Designing a minibinder against a thioesterase-like protein

Our target is a thioesterase-like protein from Rhodospirillales.

Target sequence: MAESDPTRASSALAAPWPAPAQAVRPEWIDANGHMNVAYYVLVFDHATDAFLDLLDVGERYRTMEGKAFFVTEAHVTYERELREGDQLQVFTQILGFDGSRLVLFHQMRCARLGGPAAATNEVLCLNVDLETRRAVPLAAAARERLHATAAAHAQLPRPARAGRAISLATRRPG

Starting binder, 64 residues: DEEIVEKFVEQLKELKEAWPEYGKMSEEDLYLYALNTLKMEYKGYSREELKKIARRAVEEFLSQ

In silico complex, binder last:
Amino acid sequence: MAESDPTRASSALAAPWPAPAQAVRPEWIDANGHMNVAYYVLVFDHATDAFLDLLDVGERYRTMEGKAFFVTEAHVTYERELREGDQLQVFTQILGFDGSRLVLFHQMRCARLGGPAAATNEVLCLNVDLETRRAVPLAAAARERLHATAAAHAQLPRPARAGRAISLATRRPG
Amino acid sequence: DEEIVEKFVEQLKELKEAWPEYGKMSEEDLYLYALNTLKMEYKGYSREELKKIARRAVEEFLSQ
């Protein structure tokens, strides 16, 4: 019975899933006293890695199977400024999975600010065979785990920032 | 190990306080969250050591 049977974890998860908490470090602060945008991306990258590890398609998967997910596209929104010492937690949901491609949506929430995310990150990940360097589907067991998690996460509201493109056009809700 | 367990029990309390919707996480979800967090913070520990610490922290947290 494998220690990394994330099917039970994903079927039982409160979704979206919380990544390990991180505090905004002094080194991350720019001259204006706020978190530099590059470190938002660093925090998001940590959350992507943690989520892939949770589903056993991260570091262990790479070692055992010779395959890895690579981020090939990311769309980040910066909604609120963050300060040194802010307690951050990134919540992750799957927006889609087709056997080899995975779309994740990350919401960076700050305990001090509460409510709406301080930043969001929508990423496209592609599973690649490390020897051939070609896109490949996940092995059946891993593929089934991701399909199950994606089905559970499909019950979540679609994030307002999902699927957006950078545009000068004014967005009007109604 | 005792110090790490105690620190992490506090982190679980902080998670529950900050995000009440996650206060209903199952014991297995808490364990996975704990293991995920400890792996990030304590890279010099073996996988088996981290599993033991995570189980202790979750048990301690739930006993309160």

The structures and binding effects here are model predictions, and experiments might show something different.

With N36V, the binder's predicted hold on the target loosens. N36, in the binder's third helix, only grazes target P20, A50 and L54. Valine might seem suited to those nonpolar neighbors, but the variant cannot be placed reliably, so the cause is unclear.

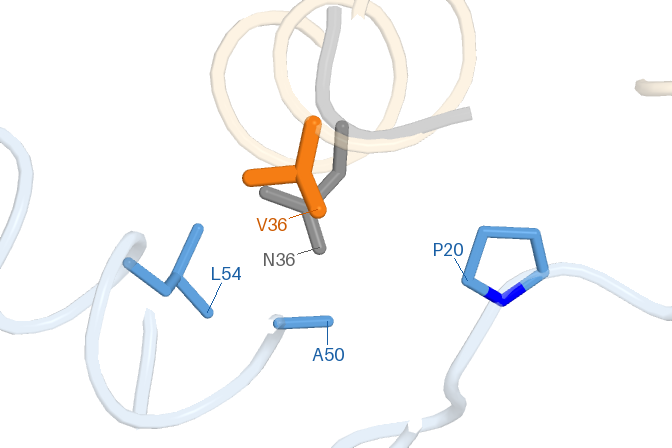
N36V near target P20, A50 and L54, with the old side chain gray, the new one orange and target residues blue. Here and below, any dashes link polar atoms that lie close in one sampled model; some don't hold up in repeat predictions, and the text doesn't count them.

After Y22F/Y31H/Y33M, predicted affinity is much lower. In the starting template, binder Y22 hydrogen-bonds to the backbone of target P16, and Y33 to target Q89, while Y31 has no steady partner. Both bonding hydroxyls disappear, but with three mutations and no trustworthy structure, we cannot blame any one.

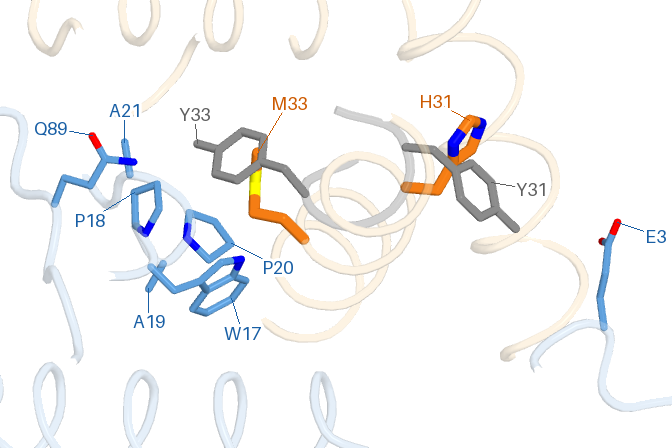
Y33M and Y31H, with target W17, P18, P20 and Q89.

The L15F/M25V/Y33F variant is predicted to perform far worse than the template. The original side chains all rest on target W17 or P18, part of a proline-rich loop. Reshaping them together may spoil that fit, though the new arrangement is uncertain.

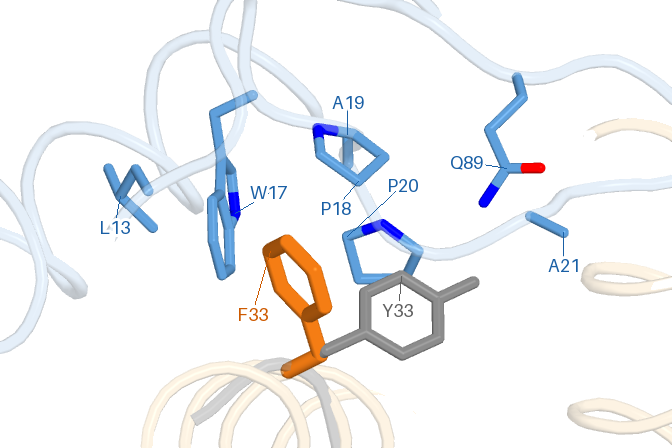
Y33F overlaid on the earlier design's pose, with target W17, P18 and Q89.

For D29A, predicted affinity is greatly diminished. D29, in binder helix 3, lies against target W17, and the variant has no clear binding position. Alanine may be too short to maintain that contact.

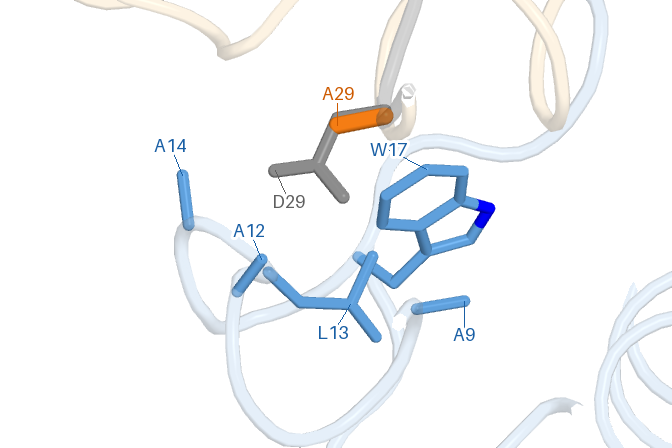
D29A overlaid on the earlier design's pose, with target L13, A14 and W17.

The D29V variant is predicted to be a much weaker binder than the template, and its placement is also uncertain. A greasier side chain beside target W17 is apparently no substitute, which suggests that aspartate's shape or polarity matters.

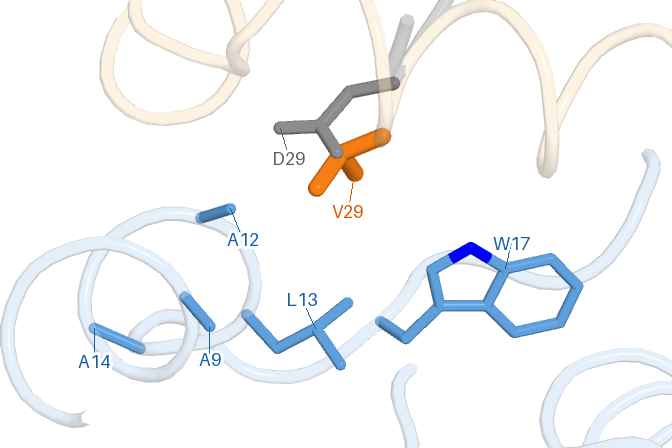
D29V with target L13, A14 and W17.

Compared with the template, the binder carrying L15V shows a predicted loss of affinity. L15, in the binder's first helix, touches target P18. The shorter valine might not reach and is less comfortable in a helix, but there is no dependable structure to check.

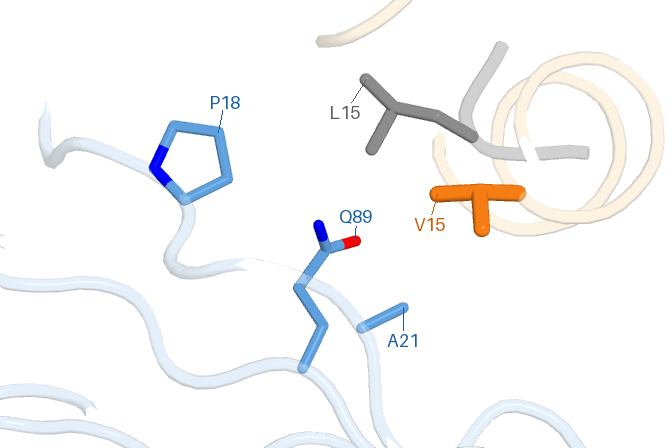
L15V with target P18, A21 and Q89.

With L15Q, the predicted hold tightens greatly. Position 15 trades target P18 for Q89. Meanwhile, binder Y22 gains a hydrogen bond to Q89, and binder E21 settles against target P16 and F91. A long polar side chain probably suits Q89 better than leucine or valine does, letting the neighbors readjust. This variant becomes the template.

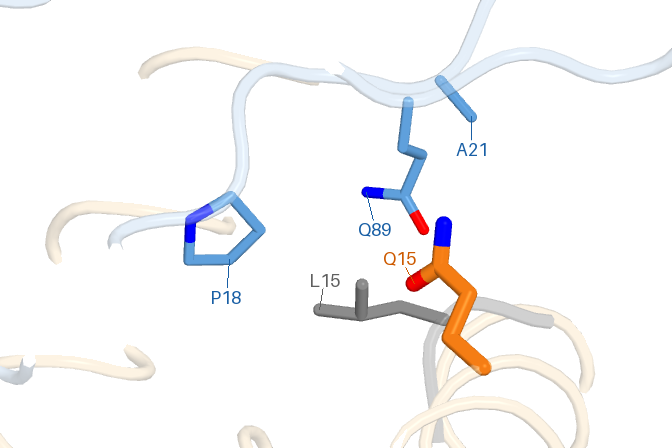
L15Q with target P18, A21 and Q89.

After M25V, predicted affinity is much lower. M25 sits in a binder loop and covers target W17 and P18. No reliable complex emerges, but a flexible methionine plausibly follows those rings in a way that short, branched valine cannot.

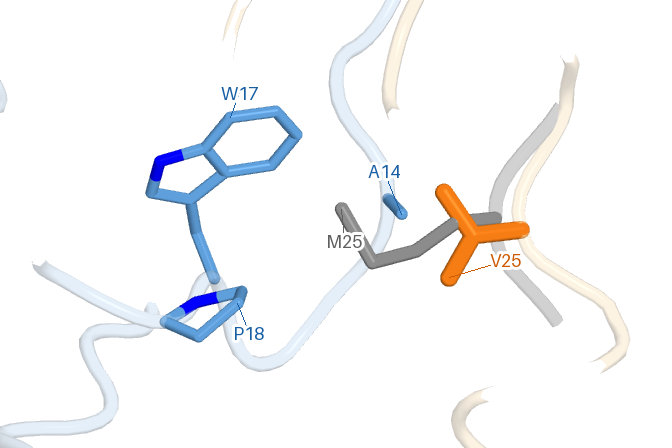
M25V overlaid on the earlier design's pose, with target A14, W17 and P18.

The T37I variant is expected to perform far worse than the template. T37, in binder helix 3, rests against target P20. Isoleucine adds bulk and removes a hydroxyl; either could matter, and the modelled complex is too uncertain to tell us.

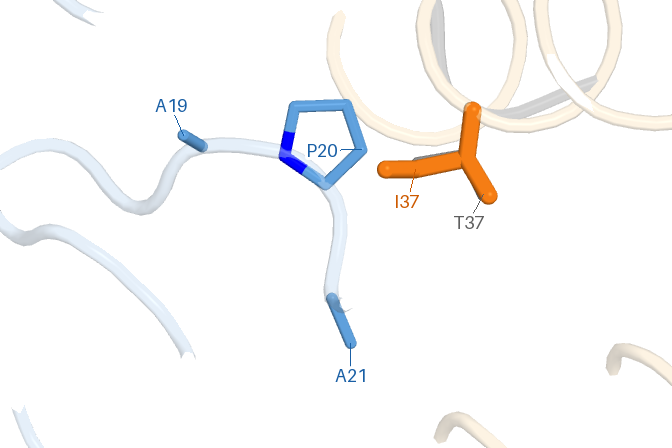
T37I overlaid on the earlier design's pose, with target A19, P20 and A21.

For Q15R/L32A/L35T, predicted affinity is diminished. Binder R15 keeps the contact with target Q89 and adds a hydrogen bond. A32 still touches target T7 and W17 and picks up A9, while T35 just brushes T7. These contacts do not explain the loss, although alanine offers less nonpolar surface than leucine.

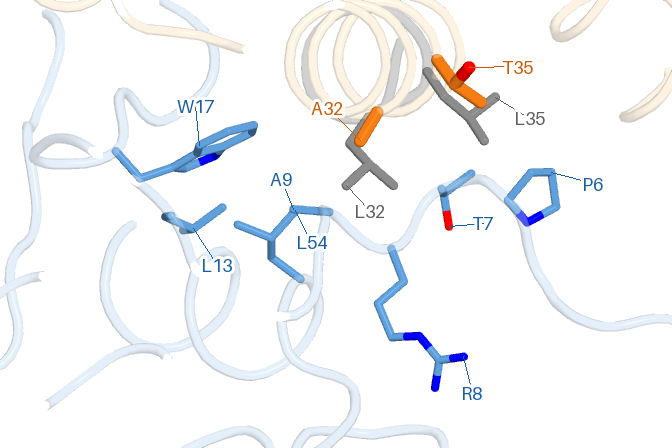
L32A and L35T with target T7, A9, W17 and L54.

The D29P variant is predicted to bind much more weakly than the template. Binder D29 now lies against target A14 as well as W17, and proline leaves the docking unresolved. Proline can strain a helix, but alanine and valine also fared badly, so losing aspartate may be the common problem.

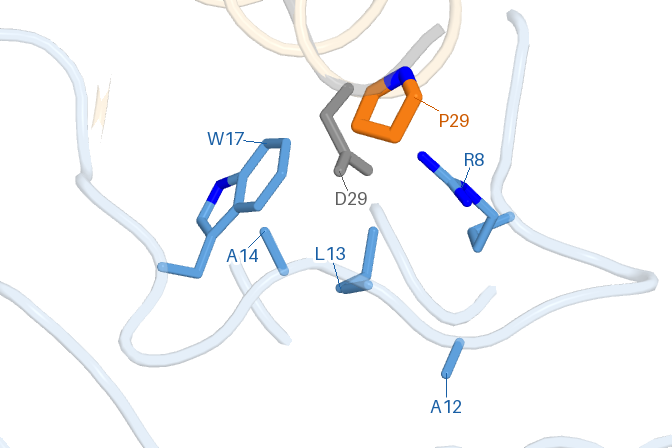
D29P overlaid on the earlier design's pose, with target L13, A14 and W17.

Relative to the template, the binder carrying E28P/L35K/N36Q shows a predicted loss of affinity. Binder positions 28 and 35 have no steady target contact before or after. The longer Q36 nestles against target P20, A50 and L54 and hydrogen-bonds to the A50 backbone. However, binder Q15 leaves target Q89, which Y22 now leans on. That shift or the helical proline might outweigh the new contacts.

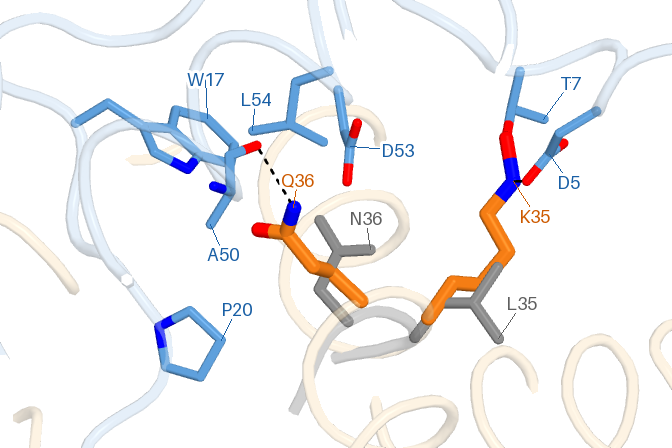
N36Q and L35K with target T7, P20, A50 and L54.

With Y22F/E41Y/R47Q, the predicted hold tightens. F22, in binder helix 2, gives up tyrosine's hydrogen bond to target Q89 and lies against P18, Q89 and F91, a largely nonpolar patch. Binder Q15 now supplies a hydrogen bond to Q89, and W19 also touches it. Y41 reaches the backbone of target A21 with a hydrogen bond, where glutamate had no steady contact. Q47 loses arginine's salt bridge to target D5 and merely brushes P6. We cannot divide the credit, and all three mutations enter the template.

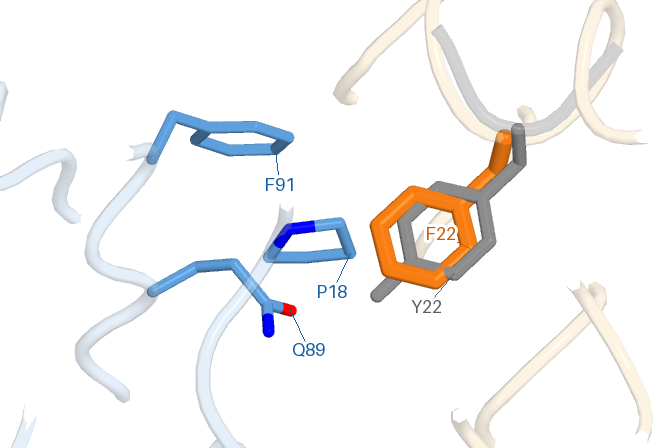
Y22F with target P18, Q89 and F91.

After M40F, predicted affinity is higher. Methionine, in binder helix 3, touched target P20; phenylalanine keeps that contact and extends to Q22 and H46. Binder W19 also gains target A111. The broad ring seems to compensate for losing the hydrogen bond from binder Y33 to target Q89 and the contacts of binder L35 and K51 with target P6. We carry M40F forward.

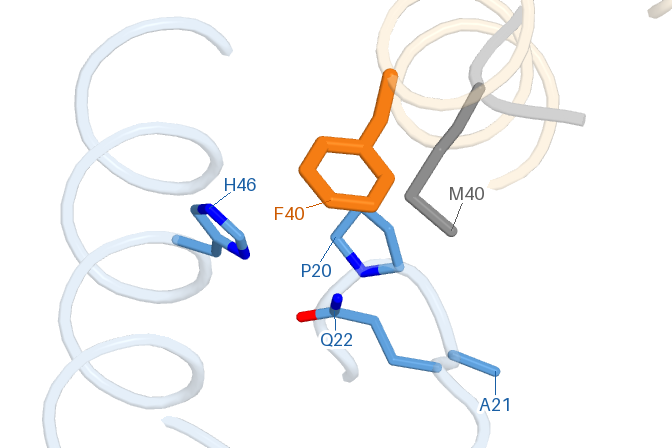
M40F with target P20, A21, Q22 and H46.

The P20E variant is predicted to perform about on par with the template. This is the binder's own P20, in helix 2, and neither side chain touches the target steadily, which probably explains the tolerance. The template keeps proline.

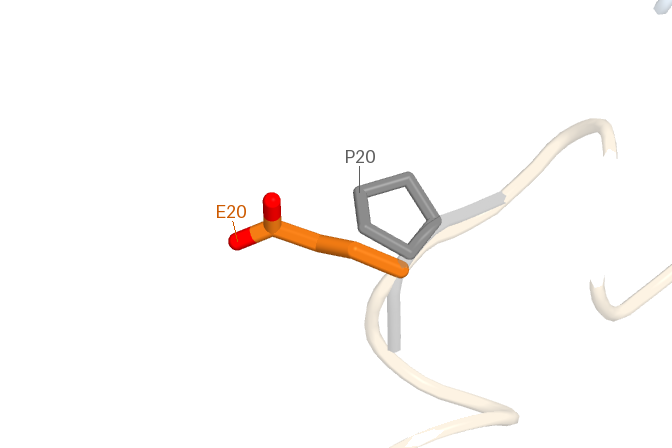
P20E, with no target residue close enough to be drawn.

For T37K, predicted affinity is greatly diminished. Lysine still touches target P20, but binder W19 loses target C110, and binder E21 comes away from target P16 and F91. Taken with isoleucine, this suggests that a larger residue at 37 disturbs how the binder sits.

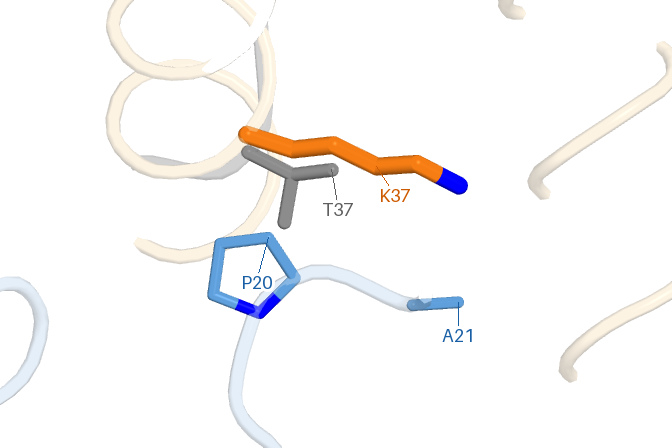
T37K with target P20 and A21.

The D29F/F40N/Y41F variant is predicted to be a far weaker binder than the template, and it finds no convincing position on the target. It replaces the aspartate beside target W17, the ring on target P20, Q22 and H46, and the hydroxyl available to the A21 backbone. Any of these could contribute.

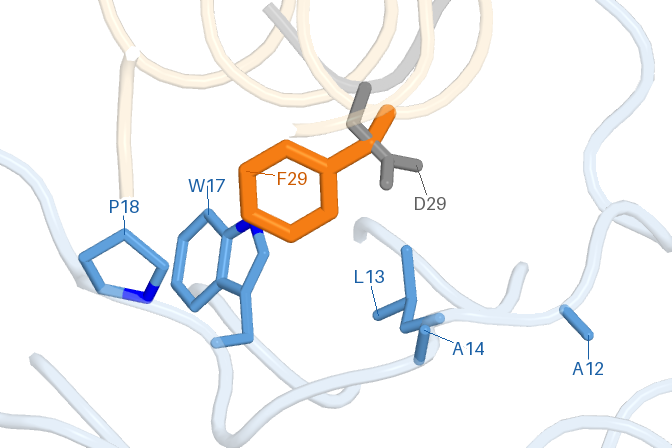
D29F with target A14, W17 and P18.

The best design overall therefore carries L15Q/Y22F/M40F/E41Y/R47Q. It has a confidently modelled interface and is predicted to bind far better than the starting binder.

Final sequence: DEEIVEKFVEQLKEQKEAWPEFGKMSEEDLYLYALNTLKFYYKGYSQEELKKIARRAVEEFLSQ

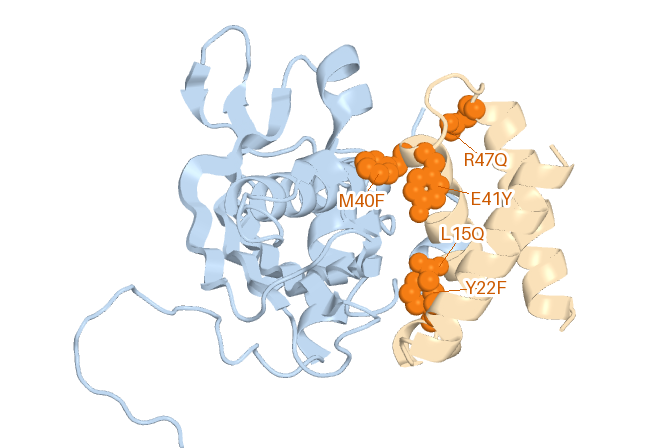
The final complex, with the target pale blue, the binder pale orange and side chains that differ from the start as orange spheres.

So what does this target want? The predictions favor close coverage of its loop from P16 to A21. Binder M25, D29, L32 and Y33 surround target W17, with support for keeping methionine at 25 and aspartate at 29 coming from single mutations. Around target Q89 and F91, they favor a polar glutamine at binder position 15 beside the aromatic W19 and F22, with E21 forming a salt bridge to target R109. At target P20, they favor a compact threonine at 37 and a broad phenylalanine at 40. Binder N36 and Y41 add hydrogen bonds to the target backbone at A50 and A21, though Y41, like F22, was never tested alone.

The predictions argue against valine at binder positions 15, 25 or 36, against replacing D29, and against enlarging T37. An extra local contact is no guarantee of a predicted gain, so we should judge each mutation by how the whole binder sits afterward.